The target is a response regulator from Cytophagales, possibly just one domain of it.

Target sequence: MSVEKTSTRCVWLVDDDDEDLLLMRAAFNSVDPGIEIRTMADGDELLPQLQRTQPFPDLILIDLNMIYVDGFEALRQVRALSQFSHLPVVVLTTSSNVADRQKSTALGADDFHTKPDSFTDLAQLARDLTRQWLPEPLA

Starting minibinder: DDDDEDVSEEDYEKMDKIVDAEFDKILKQLPGDDNLEEVLLEIDRLLEIVKKNGGKRYARYFFRLFIRRFVYYRRRIFGYYYRRRFYRRRR

Folding the sequences together gives this model.
Amino acid sequence: MSVEKTSTRCVWLVDDDDEDLLLMRAAFNSVDPGIEIRTMADGDELLPQLQRTQPFPDLILIDLNMIYVDGFEALRQVRALSQFSHLPVVVLTTSSNVADRQKSTALGADDFHTKPDSFTDLAQLARDLTRQWLPEPLA
Amino acid sequence: DDDDEDVSEEDYEKMDKIVDAEFDKILKQLPGDDNLEEVLLEIDRLLEIVKKNGGKRYARYFFRLFIRRFVYYRRRIFGYYYRRRFYRRRR
Repeated sequence: MSVEKTSTRCVWLVDDDDEDLLLMRAAFNSVDPGIEIRTMADGDELLPQLQRTQPFPDLILIDLNMIYVDGFEALRQVRALSQFSHLPVVVLTTSSNVADRQKSTALGADDFHTKPDSFTDLAQLARDLTRQWLPEPLA
Repeated sequence: DDDDEDVSEEDYEKMDKIVDAEFDKILKQLPGDDNLEEVLLEIDRLLEIVKKNGGKRYARYFFRLFIRRFVYYRRRIFGYYYRRRFYRRRR
């Protein structure tokens, strides 16, 4: 008997682009199929999902360029609540400009990455993010 | 420059033909859709061909276009009607 903690490692992806969501799911699956991926197409779903979902994600990836609630606003909303201040939030976006990076940092992002231009590079980024932010899997 | 604007209708038709041809090759190699990673790696290999023939300035554009077409096809494949048309149309 075991109440196997299904607190599998979990990544939340906030991005309104179906292409990017498919790519990112595939990238993390290539690293470890045991990583749970939850996706949100609208930044205004992030905070309500955090408020009603346990366990919390180990990592949140936020795109900046979303139609309804942009990624800066989604980041601001999560960081405004102290109960979520410990959650790693990393920006992953098409932007490579310094102003977006600086604004993301000022709003409390833990890191900033420009979306790679190939699946191979995206898979490597997913591997790096897993190593950096996700806990070691339980044996 | 700033040239990630929409592709002209003529350029779109050229790229659409290229994407369709590459989809035929991908689907021959991967008869199911359970091999998503393998398909995405094949797209990367096709992007290398694009870089070689069109310069790497265009590779980001083609990557996004090819992924867009693949996502579109994947969405259709899960539909009963489109799955049947897809296989028949290949003939």

Every structure and effect here is computed, and none comes from a measurement.

## Mutant 1

D16→E in the binder is predicted to stabilize the complex. This helix 1 position has no steady contact with the target before or after its acidic side chain is lengthened, so the contacts don't explain the gain. The mutant becomes the incumbent, the best design so far, on which new mutations are made.

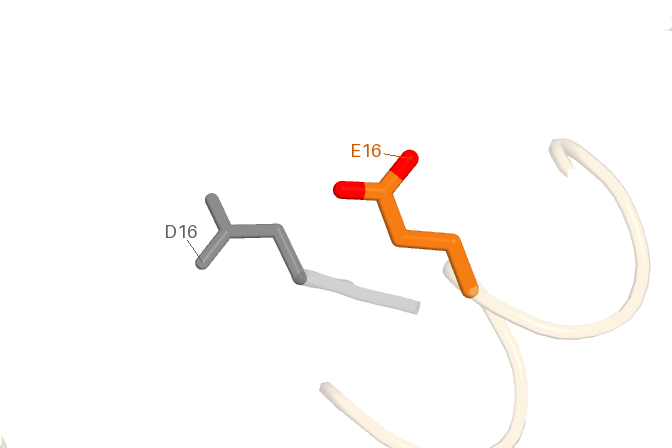
D16→E, with the old side chain gray and the new one orange; target residues, otherwise blue, are too distant to be drawn. Only one of the repeated predictions is pictured each time, with dashes for its possible hydrogen bonds; the text goes by what most predictions agree on, which may be fewer bonds.

## Mutant 2

With F63→Y + F70→W + V71→L, predicted affinity falls sharply. On helix 3, Y63 keeps the contacts with target L23, D117 and S118 and adds a hydrogen bond to the backbone of target F119. W70 rests against target L22, which F70 only grazes, and L71 reaches it while retaining target E19. However, the binder shifts and its R74 loses L22. Three larger side chains may crowd this face, and none is kept.

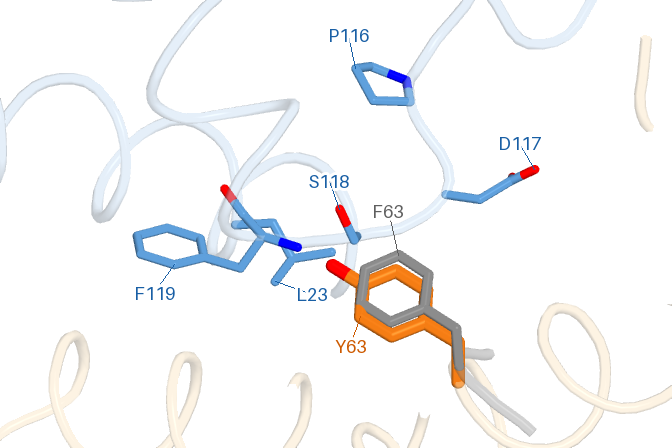
F63→Y beside target L23 and P116 to F119.

## Mutant 3

L36→V + Y82→P + R83→Q + R84→Y raises predicted affinity, and all four carry forward. On helix 2, L36 lies against target L22 and A26, whereas the shorter valine only brushes them, and the pose shifts. The other three positions, in helix 4, have no lasting target contact either way. No new contact explains the gain, and no single mutation can be credited.

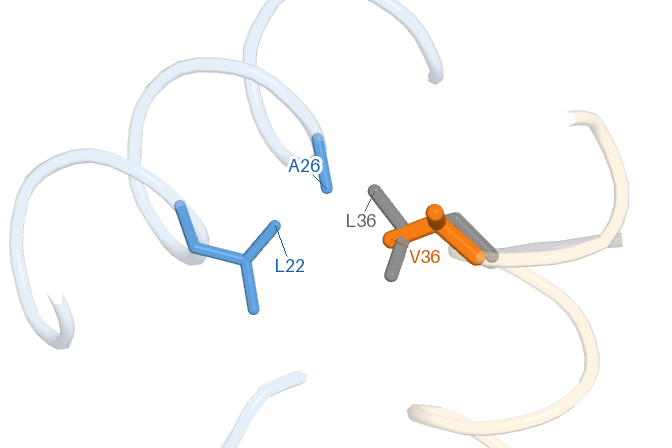
L36→V beside target L22 and A26.

## Mutant 4

I67→R + F70→Y + R74→Q + R91→Y is predicted to destabilize the complex severely, and the binder can no longer be placed reliably. In the incumbent, I67 meets target E19 and L23, F70 and R74 meet target L22, and loop residue R91 has no steady partner. A charge beside the target's leucines may be costly, though the four effects can't be separated.

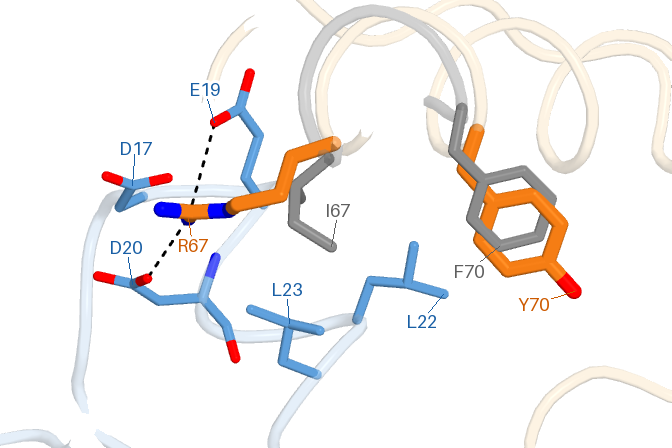
I67→R + F70→Y with target D17, E19, D20, L22 and L23.

## Mutant 5

Predicted affinity for L41→V + R60→M + I67→N falls steeply, leaving no trustworthy pose. The incumbent uses L41 against target F119, R60 against target D117, and I67 against target E19 and L23. Plausibly, the mutant gives up too much hydrophobic surface, along with a positive charge near an aspartate.

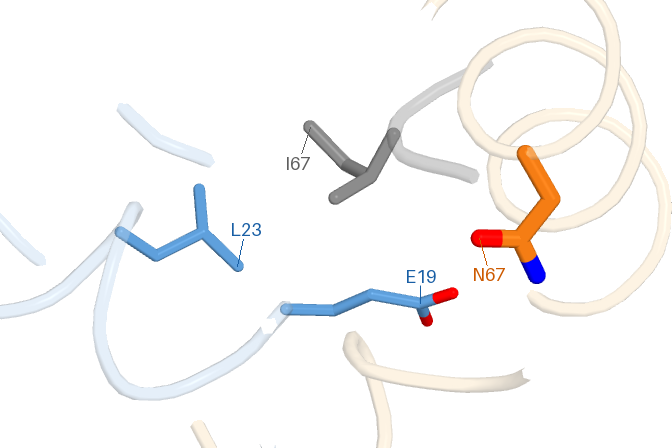
I67→N laid onto the incumbent's pose, with target E19 and L23.

## Mutant 6

L40→I + L47→N + R60→Y + R91→W brings a large drop in predicted affinity, with the binding mode unresolved. Beforehand, binder L40 touches target L23 and F119, L47 skims target D117, R60 leans on that same aspartate, and R91 has no stable contact. Branching nearer the backbone at 40 or a bulky neutral ring at 60 could spoil the fit.

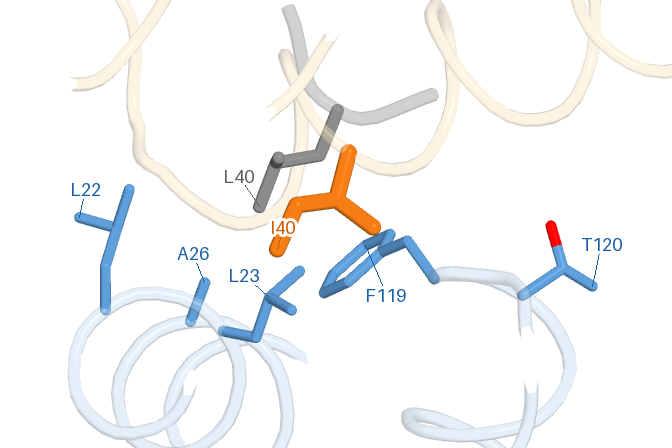
L40→I laid onto the incumbent's pose, with target L22, L23, A26, F119 and T120.

## Mutant 7

D44→A alone is predicted to destabilize the complex greatly, and no dependable pose remains. Binder D44, on helix 2, sits against target S118 and F119 and hydrogen bonds to the backbone of F119 and T120, as well as the T120 side chain. A carboxylate suits the exposed backbone NH groups at the start of a helix. Alanine's methyl can't accept those bonds, which likely explains the loss.

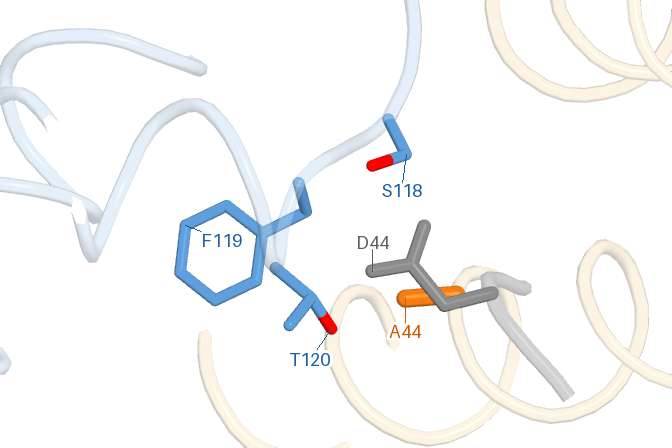
D44→A laid onto the incumbent's pose, with target S118, F119 and T120.

## Mutant 8

After L40→Y + F63→Q + V71→K, predicted affinity falls heavily and the binder's placement is uncertain. In the incumbent, L40 contacts target L23 and F119, F63 contacts target L23, D117 and S118, and V71 contacts target E19 and L22. Adding bulk, polarity and charge together probably disrupts this largely hydrophobic center.

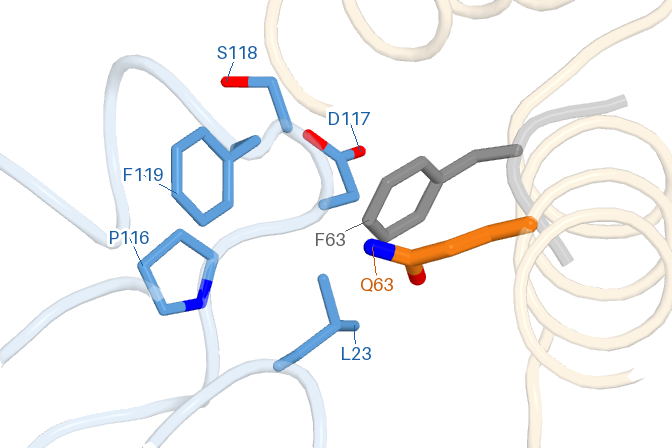
F63→Q with target L23 and P116 to F119.

## Mutant 9

I67→V leaves predicted affinity essentially unchanged. The pose shifts, but valine meets target E19 and L23 as isoleucine does. A branched hydrophobic residue one carbon smaller seems sufficient here, though it offers no advantage, and the incumbent keeps I67.

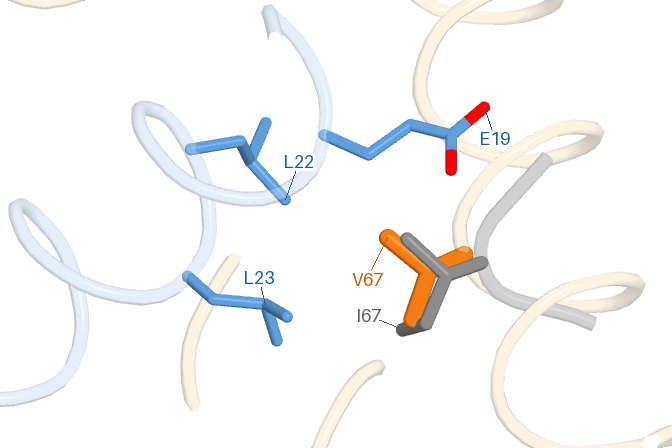
I67→V with target E19, L22 and L23.

## Mutant 10

For D44→S, the prediction is a strongly destabilized complex without a reliable pose. Serine can hydrogen bond, but its short, neutral side chain probably can't reproduce aspartate's network with target F119 and T120. Taken with alanine, this suggests that being small or polar isn't enough, and D44 stays.

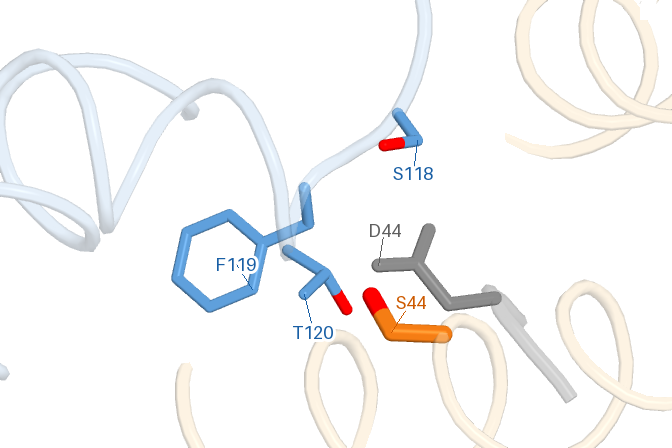
D44→S with target S118, F119 and T120.

## Mutant 11

V36→A + I67→L + R68→E + R91→G sends predicted affinity far below the incumbent's. The binder adopts a different pose: A36 loses the light contact with target L22 and A26, and L67 trades target E19 for L22 while keeping L23. Position 91 remains unengaged. E68 loses arginine's contact and salt bridge with target E19, making charge repulsion a reasonable but unisolated suspect.

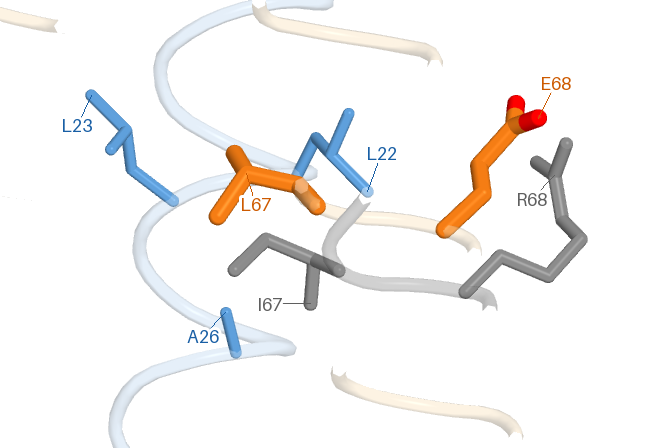
I67→L + R68E, with the old binder overlaid on the new pose beside target L22, L23 and A26.

## Mutant 12

Predicted affinity with R60→K + R74→L + R75→K + Y87→I holds about level, so the incumbent stays. Despite a shifted pose, K60 still meets target D117, L74 still meets target L22, and K75 preserves the salt bridge to target D18. These replacements appear to do the old jobs. On helix 4, I87 reaches target I37, where tyrosine has no steady partner, without a net benefit for the set.

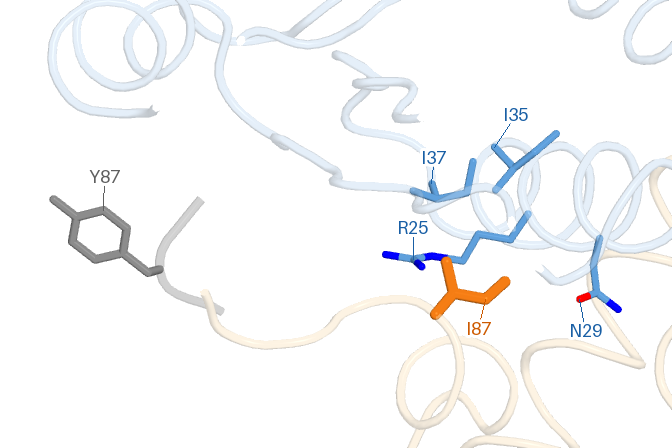
Y87→I, with the old binder overlaid on the new pose beside target R25, N29, I35 and I37.

## Mutant 13

F63→A is predicted to destabilize the complex substantially. The phenyl ring spans target L23, D117 and S118, while alanine only grazes D117. The binder also shifts, and its R74 leaves target L22. The ring thus seems both to fill space and to hold helix 3 in position, and it is retained.

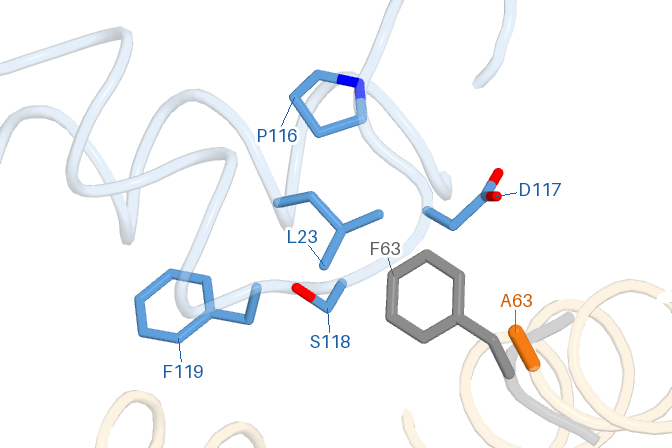
F63→A with target L23 and P116 to F119.

## Mutant 14

With R60→K + F86→L + Y87→I, predicted affinity rises, making this the new incumbent. K60 keeps the contact with target D117, position 86 stays unengaged, and I87 gains a faint contact with target E45. Binder R68 loses its packing against target E19 but keeps the salt bridge. These contacts don't readily explain the gain. Mutant 12 shares two of the mutations, but its other differences prevent crediting F86→L.

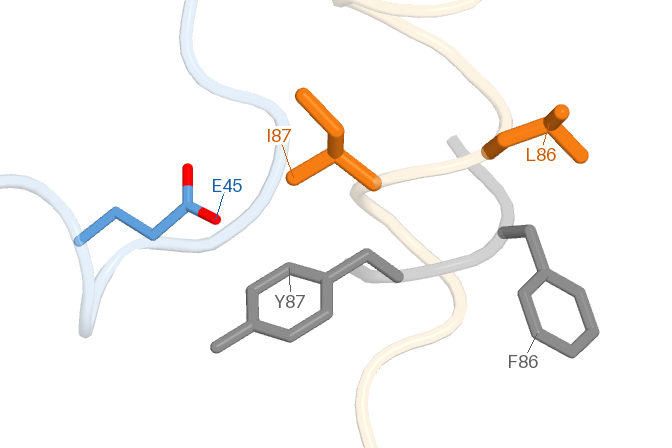
F86→L + Y87→I, with the old binder overlaid on the new pose beside target E45.

## Mutant 15

L30→F makes no appreciable difference to predicted affinity and isn't adopted. Neither side chain at this binder loop position engages the target steadily. The pose shifts and binder R74 loses target L22, suggesting that this contact is dispensable.

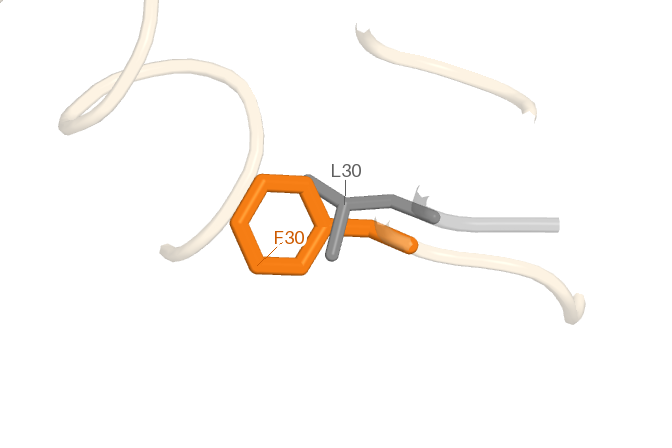
L30→F, with no target residue near enough to be drawn.

## Mutant 16

E37→Q + F63→Y + R85→K is predicted to destabilize the complex. Binder Q37 keeps target S30 and F119 and adds a hydrogen bond to target N29. Y63 again keeps the ring's contacts and bonds to the F119 backbone, while position 85 stays unengaged. Yet the binder shifts and its K60 loses target D117. Both Y63 mutants fare worse, so accommodating the hydroxyl may cost more than it returns, though neither isolates it.

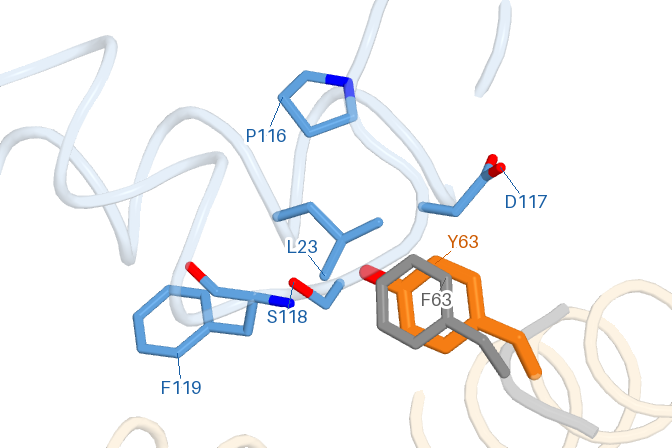
F63→Y with target L23 and P116 to F119.

## The final design

The best design is mutant 14, with predicted affinity far above the start. It carries D16→E + L36→V + R60→K + Y82→P + R83→Q + R84→Y + F86→L + Y87→I.

Final sequence: DDDDEDVSEEDYEKMEKIVDAEFDKILKQLPGDDNVEEVLLEIDRLLEIVKKNGGKRYAKYFFRLFIRRFVYYRRRIFGYYPQYRLIRRRR

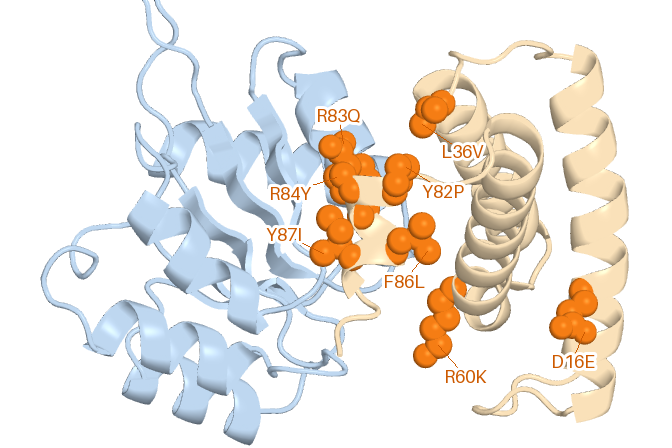
The final complex, with the target pale blue, the binder pale orange and side chains changed from the start as orange spheres.

The predictions favor preserving the central face of binder helices 2 and 3, since the gains come with mutations at its edge or beyond. The clearest preferences are aspartate at 44, bonding to target F119 and T120, and phenylalanine at 63, against target L23, D117 and S118.

Around them, the favored design covers target L22, L23 and F119 with hydrophobic L40, L41, I67, F70 and V71, and valine also serves at 67. Basic residues at binder positions 60, 64, 68 and 75 face the target's acidic D117, D18, E19 and D20.

The predictions argue against shrinking D44 or F63. More tentatively, because the mutations come in groups, they disfavor polar residues or extra bulk in the hydrophobic center, tyrosine at 63, and an acidic residue opposite target E19.